A nanobody against a bacterial DUF1842 domain-containing protein

A protein surface built largely from strands presents a mixed chemical problem: nonpolar side chains lie among polar groups, and a binder must cover the former while compensating the latter for the water they lose. Here that surface belongs to a bacterial DUF1842 domain-containing protein, and the binder is a nanobody.

Target sequence: MSTQSNLAGAYLAQGTIGNVGMPGAPIVHFSFVVVPSQHKVSGAVQITQATENGNYSGQVTGTLYATGLGNVTQIVAVKGTIHSEGVMPIEIPFEAHLAIDGSWNGTGGFSYANTHVESVPVTSK

Starting nanobody: EVQLVESGGGLVQPGGSLTLSCAASGFTEDDAFMAWYRQAPGKKRELVAGILGEHFKFYMDSVKGRFTISRDNAKNSVYLQMNSLRAEDTAVYYCARIDDGDSYSGSNIHWGQGTLVTVSS

Computed backbone of the complex, before any changes:
Amino acid sequence: MSTQSNLAGAYLAQGTIGNVGMPGAPIVHFSFVVVPSQHKVSGAVQITQATENGNYSGQVTGTLYATGLGNVTQIVAVKGTIHSEGVMPIEIPFEAHLAIDGSWNGTGGFSYANTHVESVPVTSK
Amino acid sequence: EVQLVESGGGLVQPGGSLTLSCAASGFTEDDAFMAWYRQAPGKKRELVAGILGEHFKFYMDSVKGRFTISRDNAKNSVYLQMNSLRAEDTAVYYCARIDDGDSYSGSNIHWGQGTLVTVSS
């Protein structure tokens, strides 16, 4: 039985974007459902940062781009809205970009509020 | 109708610099995923650098710190600044637009004609 066309289905990708272990660095924890045949990515992000009011969470959707060659075989771009974790949640835009291999390891970056982070590791869980 | 025209290639000595340019036409979005690939004689074409939107840039390991990709959306152009050039950078450099998805037909990558960079004493 050919499984490729019938099972080009969703899979779960989990990991982090950020300099894990660097004090004060914001770290994005992601849990994405990926549907490669539809070029779609969606799921949850949670941002942790060891600063006051540094934590956010929310949902994102986006697109998967196949590069065709090299160590970077996929580019993922997602965006959505995140909210602060606290008494009065504030909703803000969020976006992230990942340049990764098939195991979801590589480099990426993200932006939210006044934070803009580029060229940090993407590490699969 | 996507057209990509590279320029700026040439002969340069090791340690030298070149700026490659890619003029794009035939599409309407300013945040396209654009990239530079290169192909050395007898080798497979490889991804060198890419840019998505205005700010997301990435590079192959061997060029990090030496090459910089940028775009000017007003001119619909993408640039590759190449510094500290080495003999192994000798190749035909191709501008590419990468559409979304994982098409196996290769129709998701639009290529330019290429521009030759030769790094030689």
């Amino acid at each position: 039985m050919s499984t490729q066309s019938n099972l080009a289905g969703a899979y779960l990708a989990q990991g982090t974007i950020g300099n894990v272990g660097m004090p004060g660095a914001p770290i994005v924890h992601f849990s994405f459902v990926v549907v490669p045949s539809q070029h779609k990515v969606s799921g949850a992000v949670q941002i942790t940062q060891a600063t006051e009011n540094g934590n956010y969470s929310g949902q994102v959707t986006g697109t998967l781009y196949a590069t065709g060659l090299g160590n970077v075989t996929q580019i993922v771009a997602v965006k959505g809205t995140i909210h602060s974790e606290g008494v009065m949640p504030i909703e803000i835009p969020f976006e992230a970009h990942l340049a990764i291999d098939g195991s979801w390891n590589g480099t990426g970056g993200f932006s939210y509020a006044n934070t803009h982070v580029e060229s940090v590791p993407v590490t699969s869980k | 109708e996507v057209q990509l025209v590279e320029s700026g290639g040439g002969l340069v000595q090791p340690g030298g610099s070149l700026t490659l340019s890619c003029a794009a036409s035939g599409f309407t979005e300013d945040d396209a995923f654009m990239a530079w690939y290169r192909q050395a004689p007898g080798k497979k074409r490889e991804l060198v650098a890419g840019i998505l939107g205005e700010h997301f840039k990435f590079y192959m390991d061997s060029v990090k710190g030496r090459f910089t990709i940028s775009r000017d959306n007003a001119k619909n152009s993408v640039y590759l600044q190449m510094n500290s050039l080495r003999a192994e950078d000798t190749a035909v450099y191709y501008c590419a637009r990468i559409d979304d998805g994982d098409s196996y037909s290769g129709s998701n990558i639009h290529w330019g004609q290429g521009t030759l960079v030769t790094v030689s004493s």

All structures and binding changes come from a model's prediction of each variant's interface, not from measurement. Numbering runs sequentially along each chain, and residues are the nanobody's unless assigned to the target. Each round mutates the current lead, initially the starting nanobody.

What does F56P + G101Y do? It is predicted to destabilize the complex. In CDR2, F56 lies against target H97, L98 and G108, while G101 in CDR3 grazes target H39, L64 and A66. Proline removes an aromatic ring and tyrosine adds bulk, but the variant cannot be placed reliably, so the cause stays open.

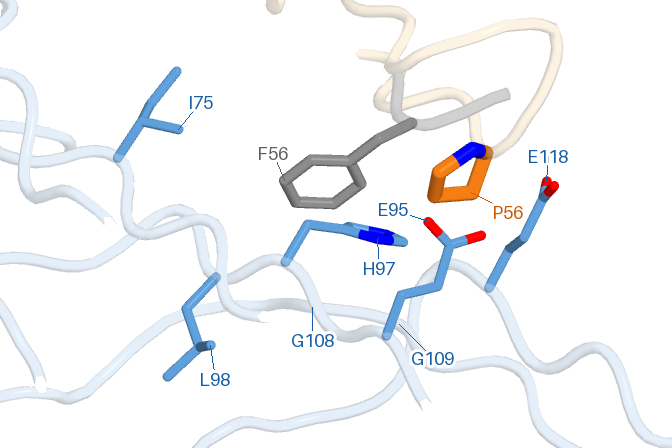
F56P near target H97, L98 and G108, with the old side chain gray, the new one orange and target residues blue. Throughout, dashed lines are the polar contacts of just the one model drawn; the discussion ignores those that don't recur across predictions.

How does D100E + N108S fare? Predicted affinity falls. In CDR3, D100 rests on target T63 and Y65, and N108 hydrogen-bonds to the backbone of target A66. Serine may be too short to keep that bond, although the new geometry is uncertain and the longer acid could also matter.

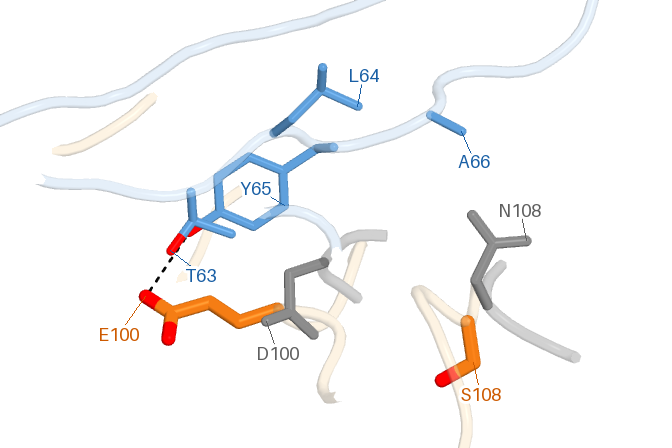
D100E + N108S beside target T63, Y65 and A66.

What follows from L52K + F58W? Predicted binding is essentially unchanged, and the current lead stays. In CDR2, L52 touches target H97, and F58 covers target I75 and A99. No dependable structure shows where the added charge and larger ring settle.

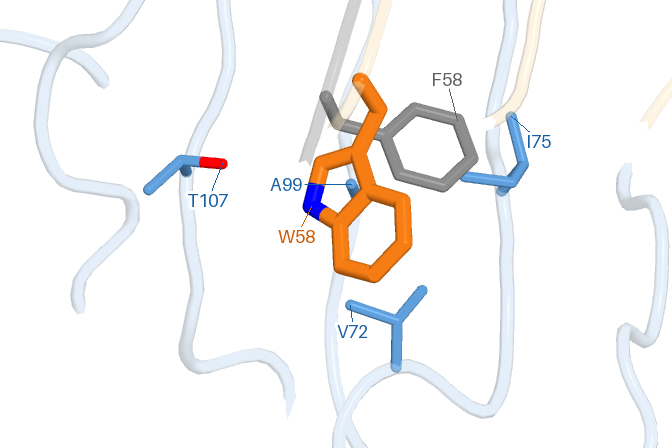
F58W near target V72, I75 and A99.

Does H55R + G101S make a difference? It performs about equally in silico and is not kept. H55 in CDR2 only brushes target E118, and G101 is also lightly engaged. There may be little to lose, but the variant's contacts are unresolved.

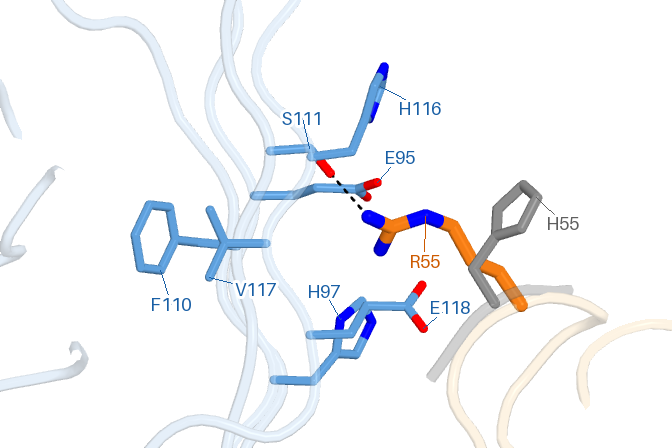
H55R near target E95, H116 and E118.

What about K57R + D100A? Predicted binding is improved, making this the current lead. Neither side chain at CDR2 position 57 holds a steady target contact. A100 keeps target Y65 and trades target T63 for H39, while the D31 backbone gains a hydrogen bond to that tyrosine. Removing a charge beside the aromatic ring plausibly eases burial, though the two mutations are not separated.

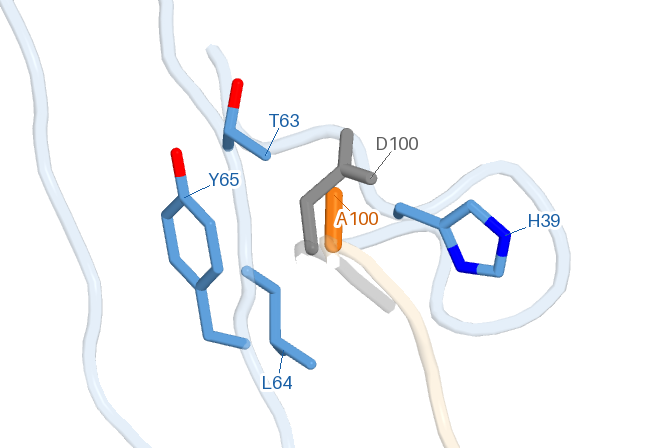
D100A beside target H39, T63 and Y65.

How does F56S + S103G compare? It underperforms in silico. F56 now spans target I75 and H97, whereas serine reaches only the histidine, and framework Y37 loses its hydrogen bond to the backbone of target T67. Position 103 in CDR3 skims target A66 either way, so lost nonpolar cover at 56 is a possible cause.

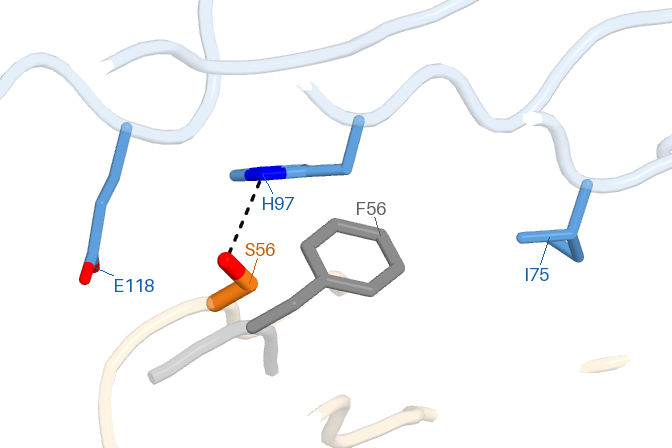
F56S near target I75 and H97.

What happens with L52R + I109T? Predicted affinity falls sharply. In the current lead, L52 meets target Y65, and I109 in CDR3 meets target T67. Both mutations make a nonpolar contact residue more polar, which may be costly, but no trustworthy structure supports that reading.

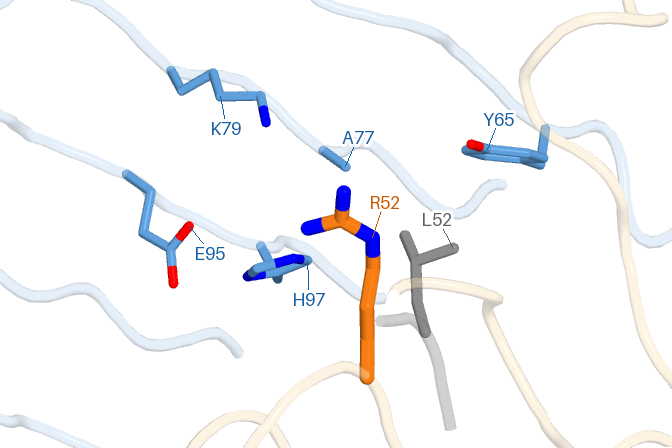
L52R among target Y65, A77, K79 and E95.

What is the effect of F33G + F56G? Predicted binding is reduced. F33 in CDR1 covers target Y65, T67 and I75, and F56 covers target I75 and H97. The glycines retain only glancing contact with target Y65 and H97, suggesting that removing both rings leaves this patch poorly filled.

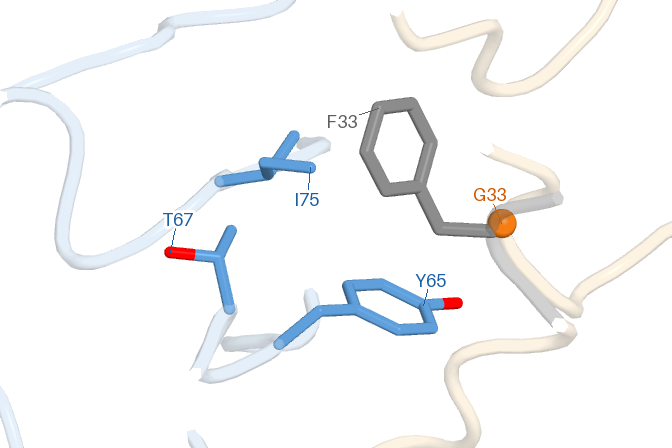
F33G facing target Y65, T67 and I75.

How does the complex respond to I98F + D99V? The pair is predicted to destabilize it severely. In CDR3, I98 sits against target T67, while D99 hardly reaches target Y65. A larger side chain might crowd the interface, or losing the acid might reshape the loop; the variant's placement is too uncertain to tell.

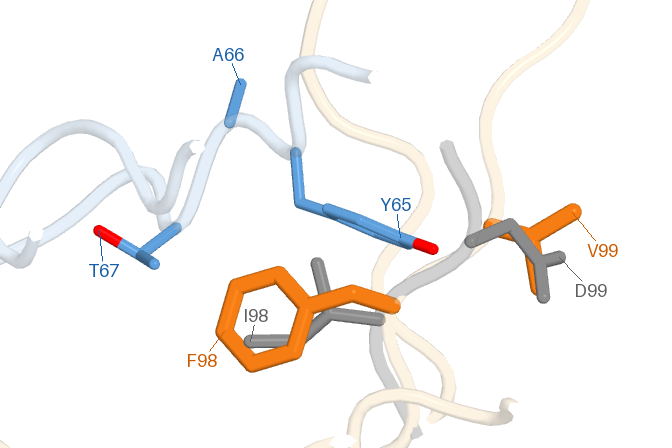
I98F + D99V laid onto the earlier design's pose, near target Y65, A66 and T67.

What comes of F33L + A100P? It outperforms in silico and becomes the current lead. L33 keeps target Y65 and I75 but gives up target T67. P100 touches target T63 as well as H39 and Y65, and I98 joins it on that tyrosine, although the D31 hydrogen bond disappears. Proline may add contact while stiffening CDR3, but leucine could share the credit.

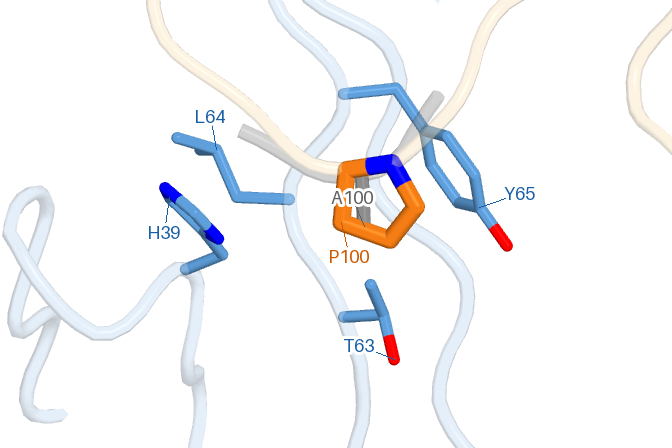
A100P beside target H39, T63 and Y65.

What does F56L do alone? Predicted affinity falls. Leucine stays against target H97 but loses target I75 and gains nothing in return, so nonpolar character alone seems insufficient here.

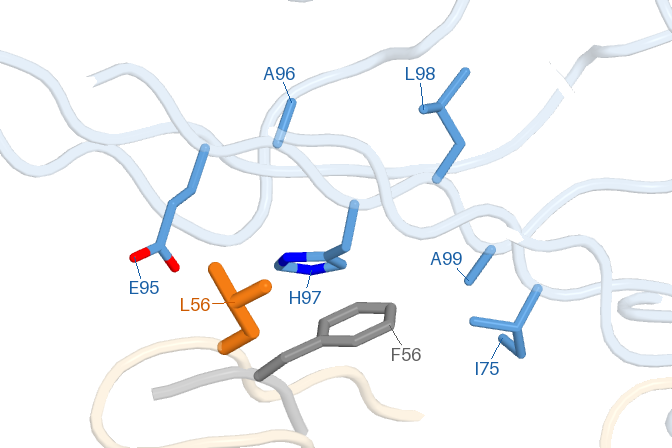
F56L near target I75 and H97.

And F56Y + G101A? This pair underperforms in silico. Tyrosine also keeps target H97 and loses target I75. A101 adds a backbone hydrogen bond with target L64 to glycine's existing one with target A66, and Y104 gains contact with target T67, yet these additions apparently do not compensate.

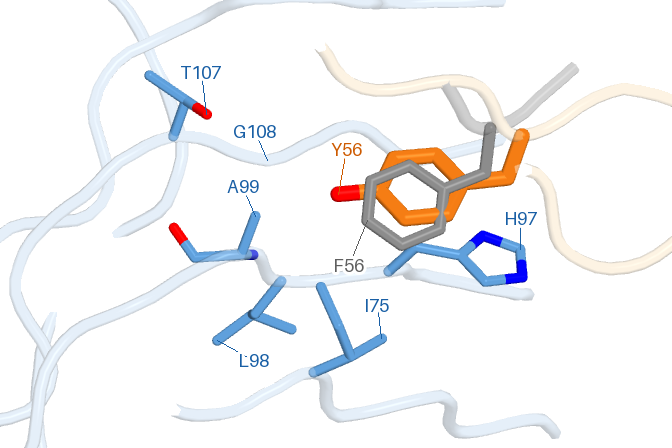
F56Y near target I75, H97 and A99.

Where does L33Y + H55R rank? Predicted binding is greatly reduced. Where H55 barely reaches the target, R55 forms a salt bridge with target E95 and hydrogen bonds with target S111 and H116. However, the nanobody shifts: position 33 loses target Y65, P100 leaves target H39, and Y37 loses its bond to target T67. Attractive local contacts seem to come at the expense of the wider fit.

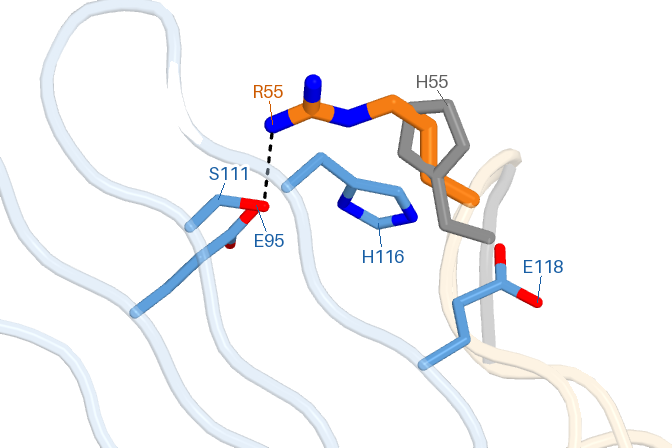
H55R among target E95, S111 and H116.

What does F56Q change? It is predicted to stabilize the complex and is carried forward. Glutamine gives up target I75 but lies along target E95, A96 and H97, hydrogen-bonding to both the backbone and side chain of that histidine. The R57 backbone and F58 ring also engage target H97, and framework K64 reaches target S119. This single mutation earns the credit, probably because its amide can both donate and accept hydrogen bonds along the strand.

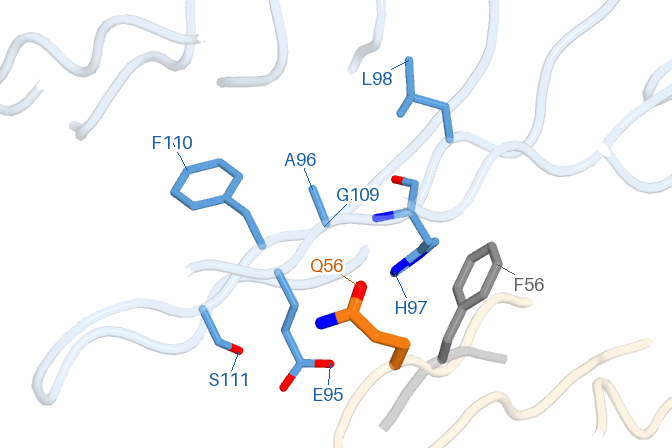
F56Q beside target E95, A96 and H97.

How does E29V + Y59I perform? Predicted affinity rises, and both mutations join the current lead. Position 29 in CDR1 has no stable target contact before or after, and position 59 in CDR2 goes from none to grazing target S119. These contacts do not explain the gain. The effect may be indirect, since the E54 and H55 backbones now hydrogen-bond to target E95, and Q56 to target S111.

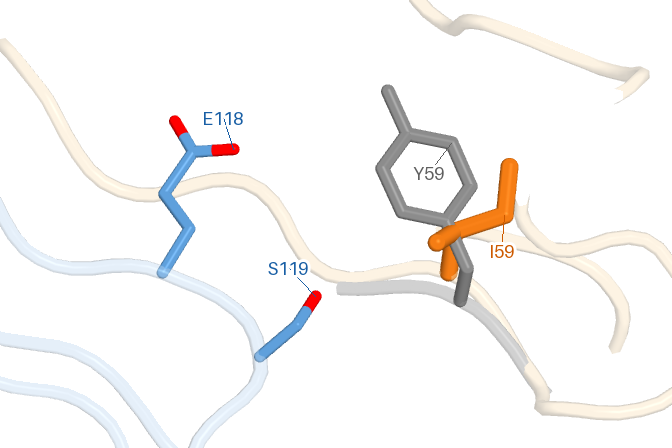
Y59I near target E118 and S119.

What results from Q56F + D102G? Predicted binding is reduced. Phenylalanine regains target I75 but forfeits glutamine's hydrogen bonds, and the two backbone bonds to target E95 vanish. In CDR3, D102 rests on target P36 and H39, whereas glycine merely brushes target A66. Either loss could contribute.

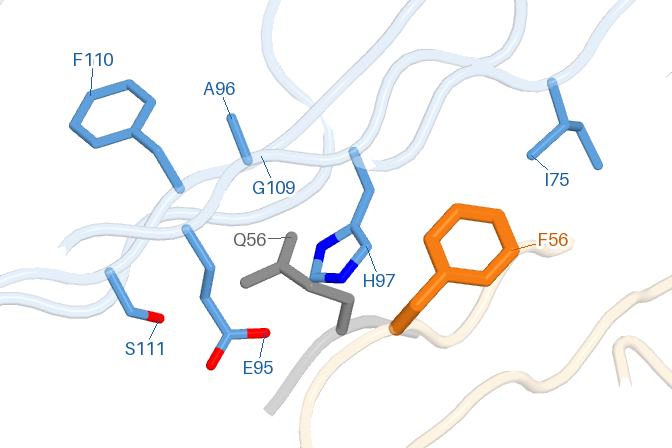
Q56F near target I75, E95, H97 and S111.

How does F58W + N108S turn out? It underperforms by a wide margin in silico. Tryptophan keeps target I75 and H97, adds target A77 and A99, and hydrogen-bonds to the backbone of target L98. Serine, however, loses asparagine's bond to target A66, while L47, L52 and E54 each lose a contact. Both pairs containing N108S do worse, which casts suspicion on it without clearing the bulkier ring.

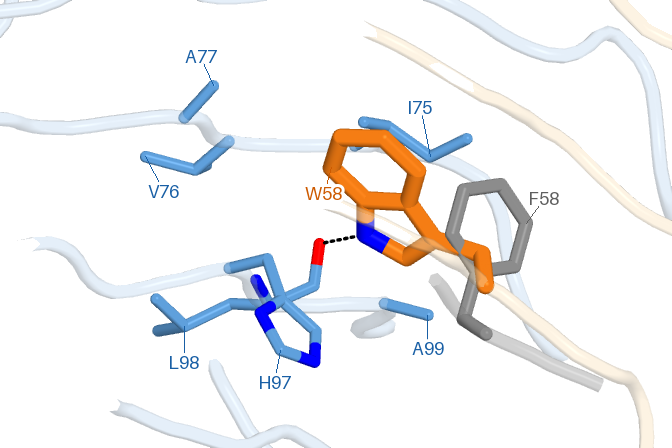
F58W among target I75, A77, H97, L98 and A99.

The best design overall carries E29V + F33L + F56Q + K57R + Y59I + D100P. Its predicted binding is far better than that of the start, and its interface is modelled with confidence.

Final nanobody: EVQLVESGGGLVQPGGSLTLSCAASGFTVDDALMAWYRQAPGKKRELVAGILGEHQRFIMDSVKGRFTISRDNAKNSVYLQMNSLRAEDTAVYYCARIDPGDSYSGSNIHWGQGTLVTVSS

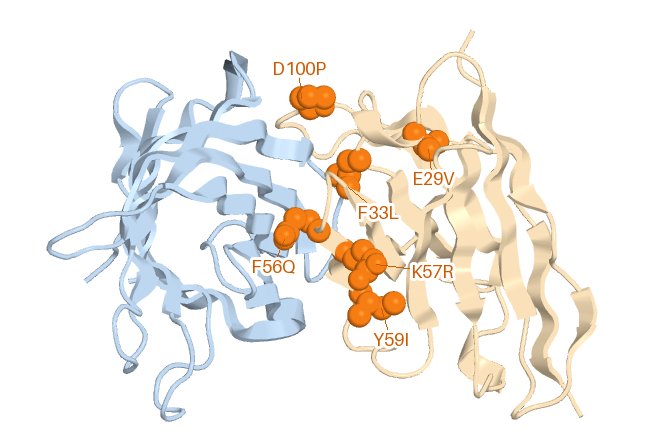
The final complex, with the target pale blue, the nanobody pale orange and side chains that differ from the start as orange spheres.

Against this target, the predictions favor a nonpolar center flanked by hydrogen bonds. L33, F58, I98 and P100 together cover target Y65 and I75, with L47 and L52 supplying further nonpolar contact. Y37, G101 and N108 hydrogen-bond to the target backbone between L64 and T67, while D102 meets target P36 and H39. In CDR2, the predictions prefer glutamine at 56, bonding to target H97 and S111, with the neighboring backbone engaging target E95 and H97.

They disfavor replacements at 56 that surrender contact without adding hydrogen bonds. With less certainty, because these mutations come in pairs, they also argue against glycine or tyrosine at 33, arginine at 52, phenylalanine at 98 and serine at 108, and against gaining local contacts by disturbing the fit elsewhere.